The target is a glycerol dehydratase reactivase beta (small) subunit family protein from Clostridiaceae: MKTKRPVIKVFVTKTSEAFLKEVLAGIEEEGVLYEVESCEYGSAKDLATIAAAESLLETGIGIDKEFACITICKLPKNSALQSYSCLDNAQLRLAGSNAARIIKGLPLKY

The starting binder is a nanobody, numbered sequentially along its chain: QVQLVETGGGLVQPGGSLRLSCTASGFTFSDKSMTWYRQAPGKQRELVAVISANSSSSNYTDSVRGRFTISRDNTKNMVYLQMNSLKPEDTAVYYCNVKPKNSWGQGTQVTVSS

Modelled complex:
Amino acid sequence: MKTKRPVIKVFVTKTSEAFLKEVLAGIEEEGVLYEVESCEYGSAKDLATIAAAESLLETGIGIDKEFACITICKLPKNSALQSYSCLDNAQLRLAGSNAARIIKGLPLKY
Amino acid sequence: QVQLVETGGGLVQPGGSLRLSCTASGFTFSDKSMTWYRQAPGKQRELVAVISANSSSSNYTDSVRGRFTISRDNTKNMVYLQMNSLKPEDTAVYYCNVKPKNSWGQGTQVTVSS
């Protein structure tokens, strides 16, 4: 029997890995565990959608060249909650910290 | 080696239904999330749906939510896509996949036309 850990799943395209550091720092600041997967294909929104479906915390982040997106997988609905521009390190930090804060039930940062 | 075989596509009128099937081999199917993607002519391949390994969660792109249902049968290594209320915009080649593999089958053509 495989044991899954309760982590935020972070999917990033291979060409966008440079943006990963700041997003992960945001998650780490909030003390939530994560697992990263490098992907060959997908938009930030699509990647977040797949990542959320795989997360025991039902929370996924997808990162492409333009955006970091957070998705929360809740039945019966699913939608991207927020998109954060990769042009701004502060936005990337917020993507990570807000994903973690949603799980913890804390107010989002802006 | 991963093999993915999609079937069930066809020509259907707007408002109709189709059920796509995907047979998967070359990996431990029951341990992996499965996805459906589609690619219309001249467009990028886009996610349609995802289902977790134990079917405990599923997720959909906004354009198909409420109309499409992803399911799987781990005893047969199969994943399905029930497509209802089809629209011309759903016309595409549909692919199943095992995330996060970049290994694709031939796909199955779905054409929605009057």

The site covers the target's helical stretch from Lys45 to Glu54, strand residues such as Phe11 and Glu37, and loops bearing Glu40, Tyr41 and Cys73. All structures and binding effects here are computed, not measured, and may be mistaken. Each mutant is compared with the template, the best design so far.

Q: What does V50A/S58A, in CDR2, do?

A: It is expected to reduce affinity. Binder Val50 rests on target Ile50 and Ala53, whereas alanine reaches only Ile50. Position 58 hardly meets the target either way, so lost nonpolar contact is the likelier, though untested, cause.

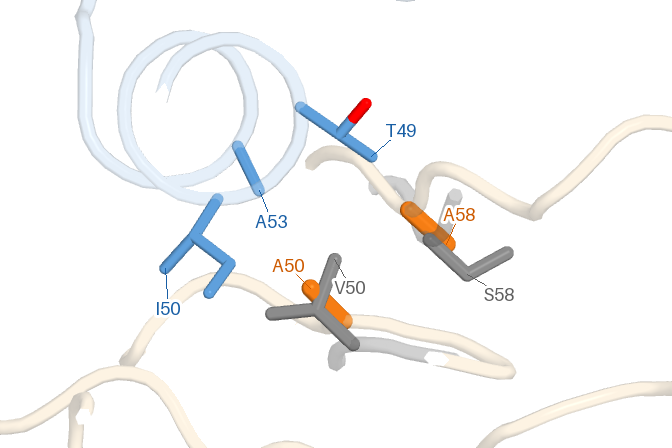
V50A/S58A near target Thr49, Ile50 and Ala53, with old side chains gray, new ones orange and target residues blue. Throughout, dashed lines are the polar contacts of just the one model drawn; the description keeps to bonds found in a majority of the models.

Q: How does S33K/K99R, in CDR1 and CDR3, fare?

A: It ranks far lower, with no reliable pose. In the template, Ser33 hydrogen-bonds to target Glu54, and Lys99 forms salt bridges with target Glu37 and Glu54. Positive charge should suit these acids, so bulk may be the problem.

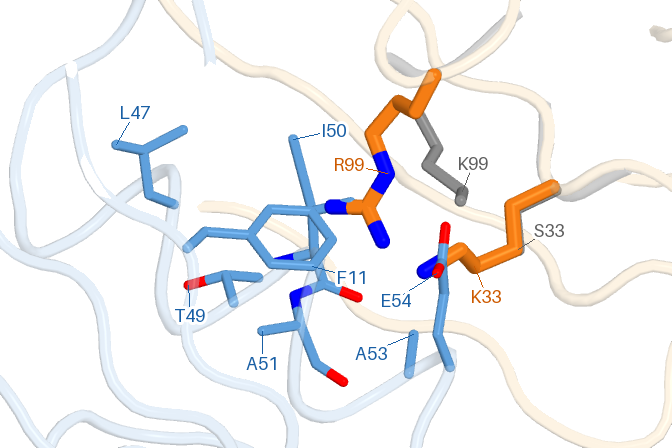
S33K/K99R laid onto the template's pose, near target Phe11, Ile50 and Glu54.

Q: What about S52R/N102L, in CDR2 and CDR3?

A: The calculation disfavors it and cannot place it confidently. Binder Ser52 and Asn102 only graze target Ala53 and Glu40, respectively, so their contacts do not explain the drop.

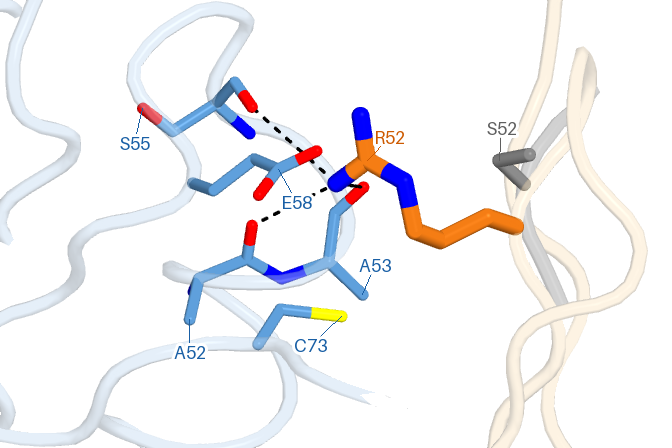
S52R near target Ala53, Ser55 and Glu58.

Q: What follows from T35N/N59F, in CDR1 and CDR2?

A: Predicted affinity is about unchanged, and the template stays. Binder position 35 withdraws from target Ile50. Phe59 trades asparagine's hydrogen bonds to target Asn78 and the Thr49 backbone for packing across Thr49 and Cys73. Gains and losses may cancel.

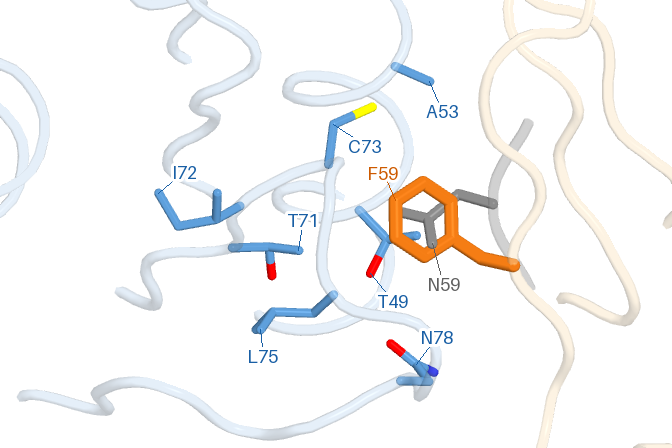
N59F near target Thr49, Cys73 and Asn78.

Q: What does S33T do in CDR1?

A: The modelled interaction gets stronger, and this mutant becomes the template. Like serine, Thr33 hydrogen-bonds to target Glu54 and lies against it. The contacts show no difference, but the added methyl may fill space or steady the hydroxyl.

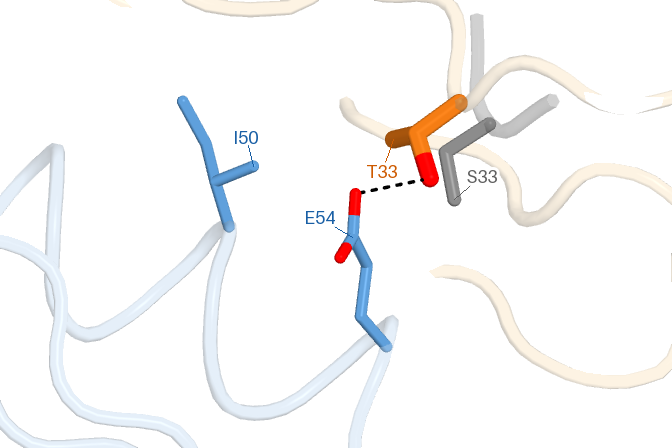
S33T near target Ile50 and Glu54.

Q: And the same substitution in CDR2, S58T?

A: It scores level with the template and is not kept. Either side chain merely brushes target Cys73, probably leaving the methyl little to act on.

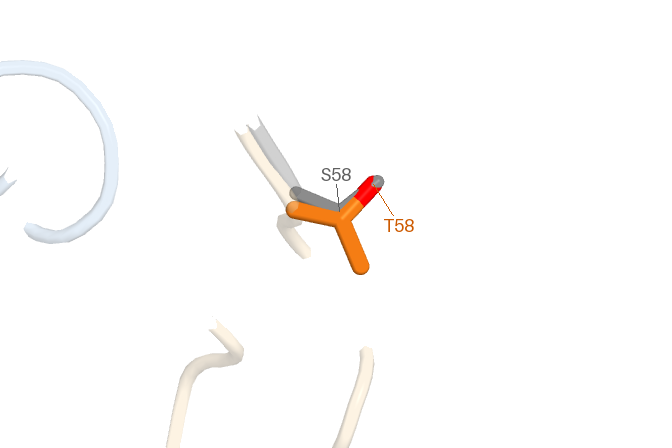
S58T, with no target residue close enough to draw.

Q: How does T35F, in CDR1, compare?

A: It scores far below the template and yields no trustworthy pose. Binder Thr35 sits against target Ile50. Since asparagine was tolerated here alongside N59F, the ring is probably too large.

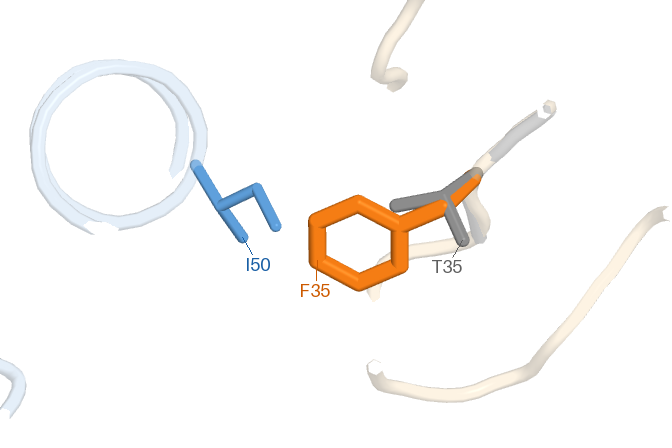
T35F laid onto the template's pose, near target Ile50.

Q: What happens with K101S/N102E in CDR3?

A: The modelled interaction gets weaker. Binder position 101 stays peripheral. Asn102 has a backbone hydrogen bond to target Glu40, but Glu102 loses it and brings two negative charges together. Repulsion is plausible, though the mutations are not separated.

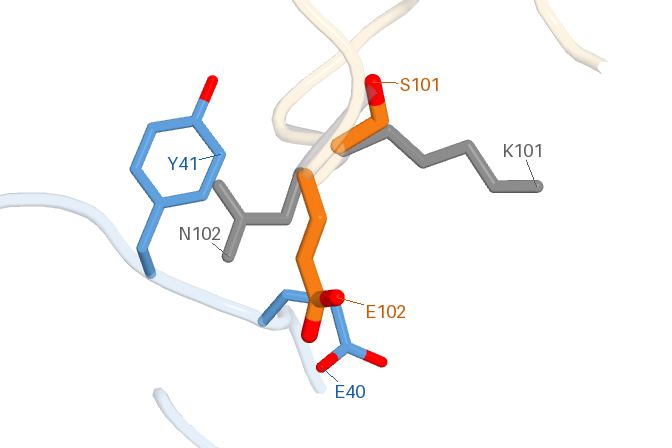
K101S/N102E near target Glu40 and Tyr41.

Q: What is the effect of S57F in CDR2?

A: It ranks lower. Binder Phe57 lies on target Ala53 and Cys73 but cannot make serine's hydrogen bond to the Ala53 backbone. Binder Leu47, Val50 and Asn59 also lose contacts with the helix, suggesting that the ring shifts the fit.

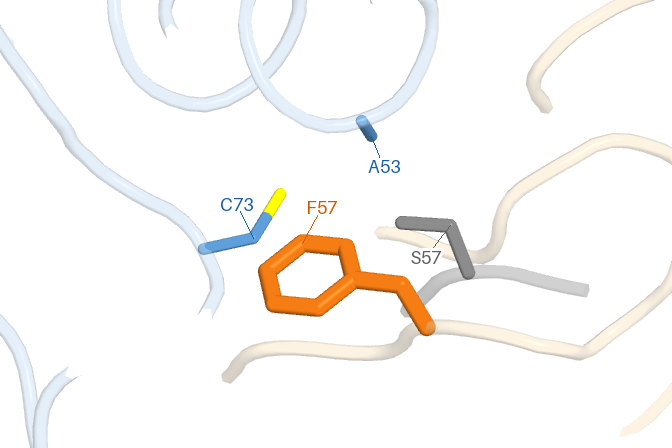
S57F near target Ala53 and Cys73.

Q: What does T33D do in CDR1?

A: It is expected to reduce affinity sharply. Binder Asp33 still lies against target Glu54, but a like charge replaces threonine's hydrogen bond, and the two acids probably repel.

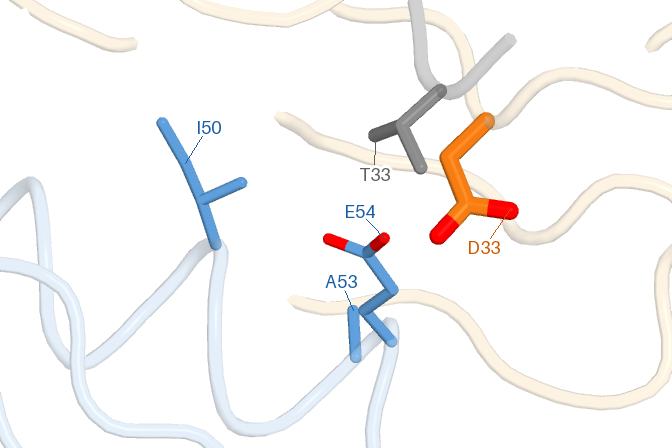
T33D near target Ile50, Ala53 and Glu54.

Q: How does V50Q/N102H, in CDR2 and CDR3, fare?

A: It is strongly disfavored by the calculation, and its pose is uncertain. The template's Val50 covers target Thr49, Ile50 and Ala53, a largely nonpolar patch that may suit glutamine poorly. Replacing Asn102, beside target Glu40, could also contribute.

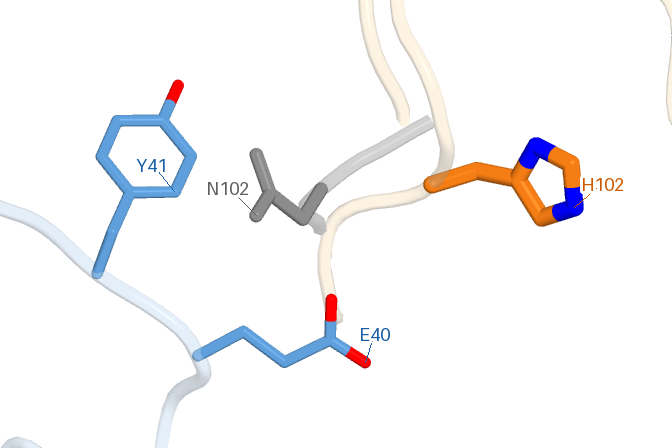
N102H laid onto the template's pose, near target Glu40 and Tyr41.

Q: What comes of S58T/K99W, in CDR2 and CDR3?

A: It is expected to enhance affinity greatly, and both mutations enter the template. Binder position 99 gives up its salt bridge to target Glu37, and tryptophan instead nestles against target Phe11, Cys39, Tyr41, Leu47 and Ile50. Binder Lys101 and Asn102 also engage Tyr41. S58T alone made no difference, so the gain probably comes from the indole filling this hydrophobic pocket.

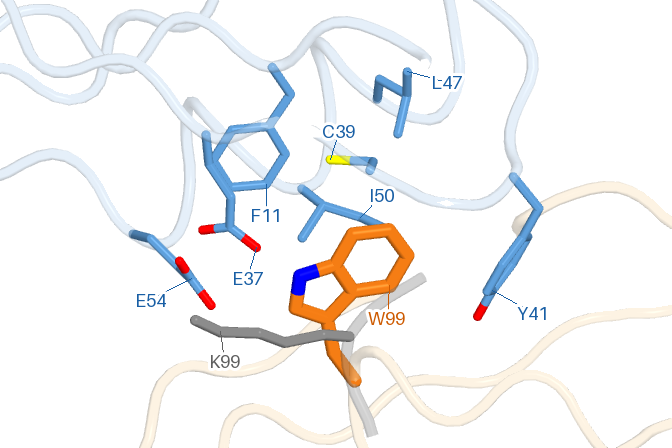
K99W among target Phe11, Cys39, Tyr41, Leu47 and Ile50.

Q: What about P100S, next along CDR3?

A: It ranks much lower. Binder Pro100 scarcely meets target Tyr41, while serine adds a backbone hydrogen bond to it, and its neighbors gain bonds to target Glu40. However, binder Leu47 and Asn59 lose their hydrogen bonds to target Asp46 and Thr49. Proline's rigidity may hold the loop in a shape that suits the whole interface.

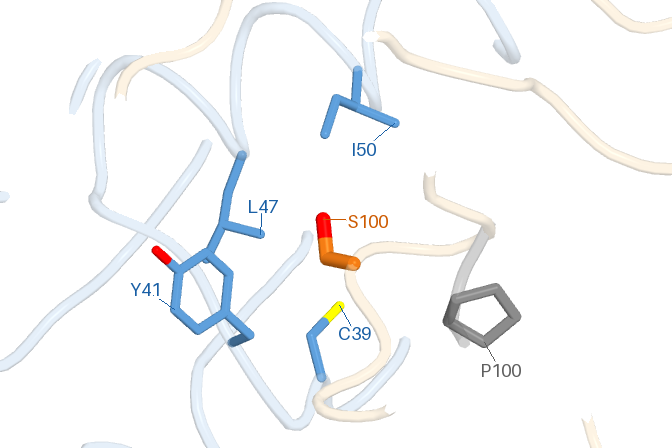
P100S near target Cys39 and Tyr41.

Q: What does W99V/K101Y do in CDR3?

A: The modelled interaction gets much weaker. Binder Val99 reaches only Phe11 and Ile50 of the target's pocket, and Tyr101 lacks the backbone hydrogen bond to target Tyr41. An underfilled pocket is a likely cause, but either mutation may contribute.

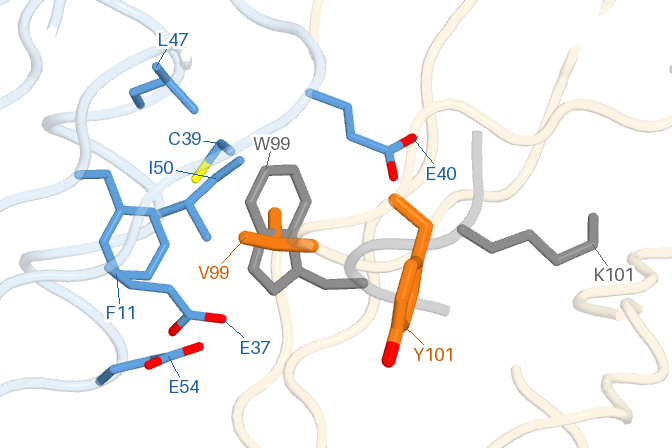
W99V/K101Y near target Phe11, Glu40 and Ile50.

Q: How does T33S/K101S, in CDR1 and CDR3, compare?

A: It scores well below the template. Binder Ser33 keeps the hydrogen bond to target Glu54 but loses the packing, while Ser101 retains the backbone bond to target Tyr41. This agrees with the earlier preference for Thr33, although both mutants carrying K101S rank lower, so losing lysine may matter too.

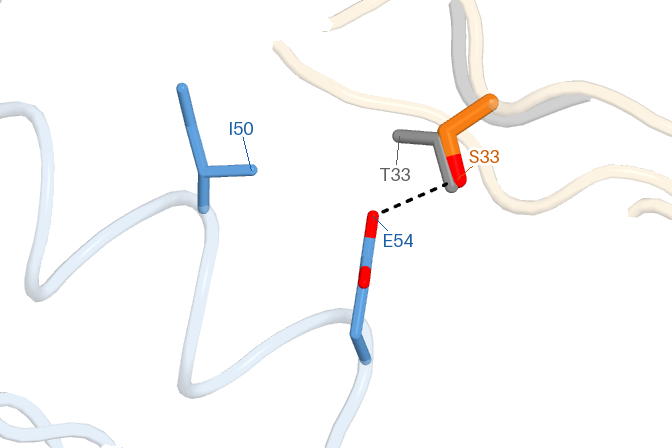
T33S near target Ile50 and Glu54.

Q: What follows from N59Q/N102L, in CDR2 and CDR3?

A: The calculation disfavors it. Binder Gln59 spreads onto target Ala52 and Ala53 but loses asparagine's hydrogen bond to the Thr49 backbone. Leu102 lies on target Tyr41 as asparagine does, while binder Trp104 loses that contact. Neither mutation can be singled out.

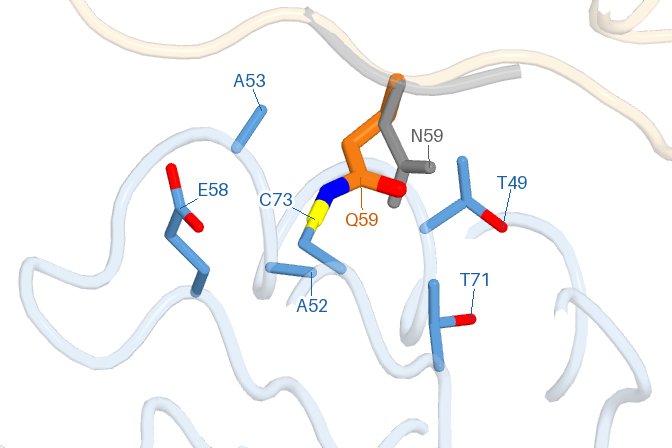
N59Q near target Thr49, Ala52, Ala53 and Cys73.

The best design is S33T/S58T/K99W, which ranks far above the start and has a confidently predicted interface: QVQLVETGGGLVQPGGSLRLSCTASGFTFSDKTMTWYRQAPGKQRELVAVISANSSSTNYTDSVRGRFTISRDNTKNMVYLQMNSLKPEDTAVYYCNVWPKNSWGQGTQVTVSS

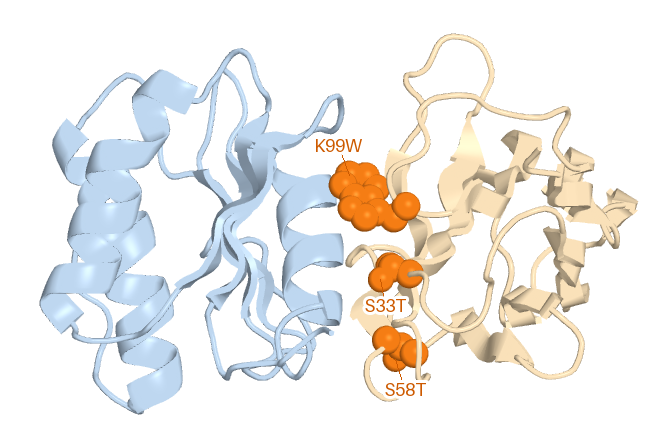
The final complex, with the target pale blue, the binder pale orange and side chains that differ from the start as orange spheres.

Against this target, the predictions favor above all a large aromatic side chain at binder position 99, where tryptophan fills the pocket of target Phe11, Cys39, Tyr41, Leu47 and Ile50. They also favor proline beside it at 100 and a small hydroxyl side chain, preferably threonine, at 33 facing target Glu54.

The target's helix is covered by nonpolar binder Leu47 and Val50, with Asn59 bonding to the backbone of target Thr49, while binder Tyr37, Lys101, Asn102 and Trp104 gather around target Tyr41. Position 58 accepts serine or threonine. The calculation argues against an acid at 33 and bulky rings at 35 or 57. Less certainly, because these mutations come in pairs, it disfavors an acid at 102, a smaller or polar residue at 50, and replacing Lys101.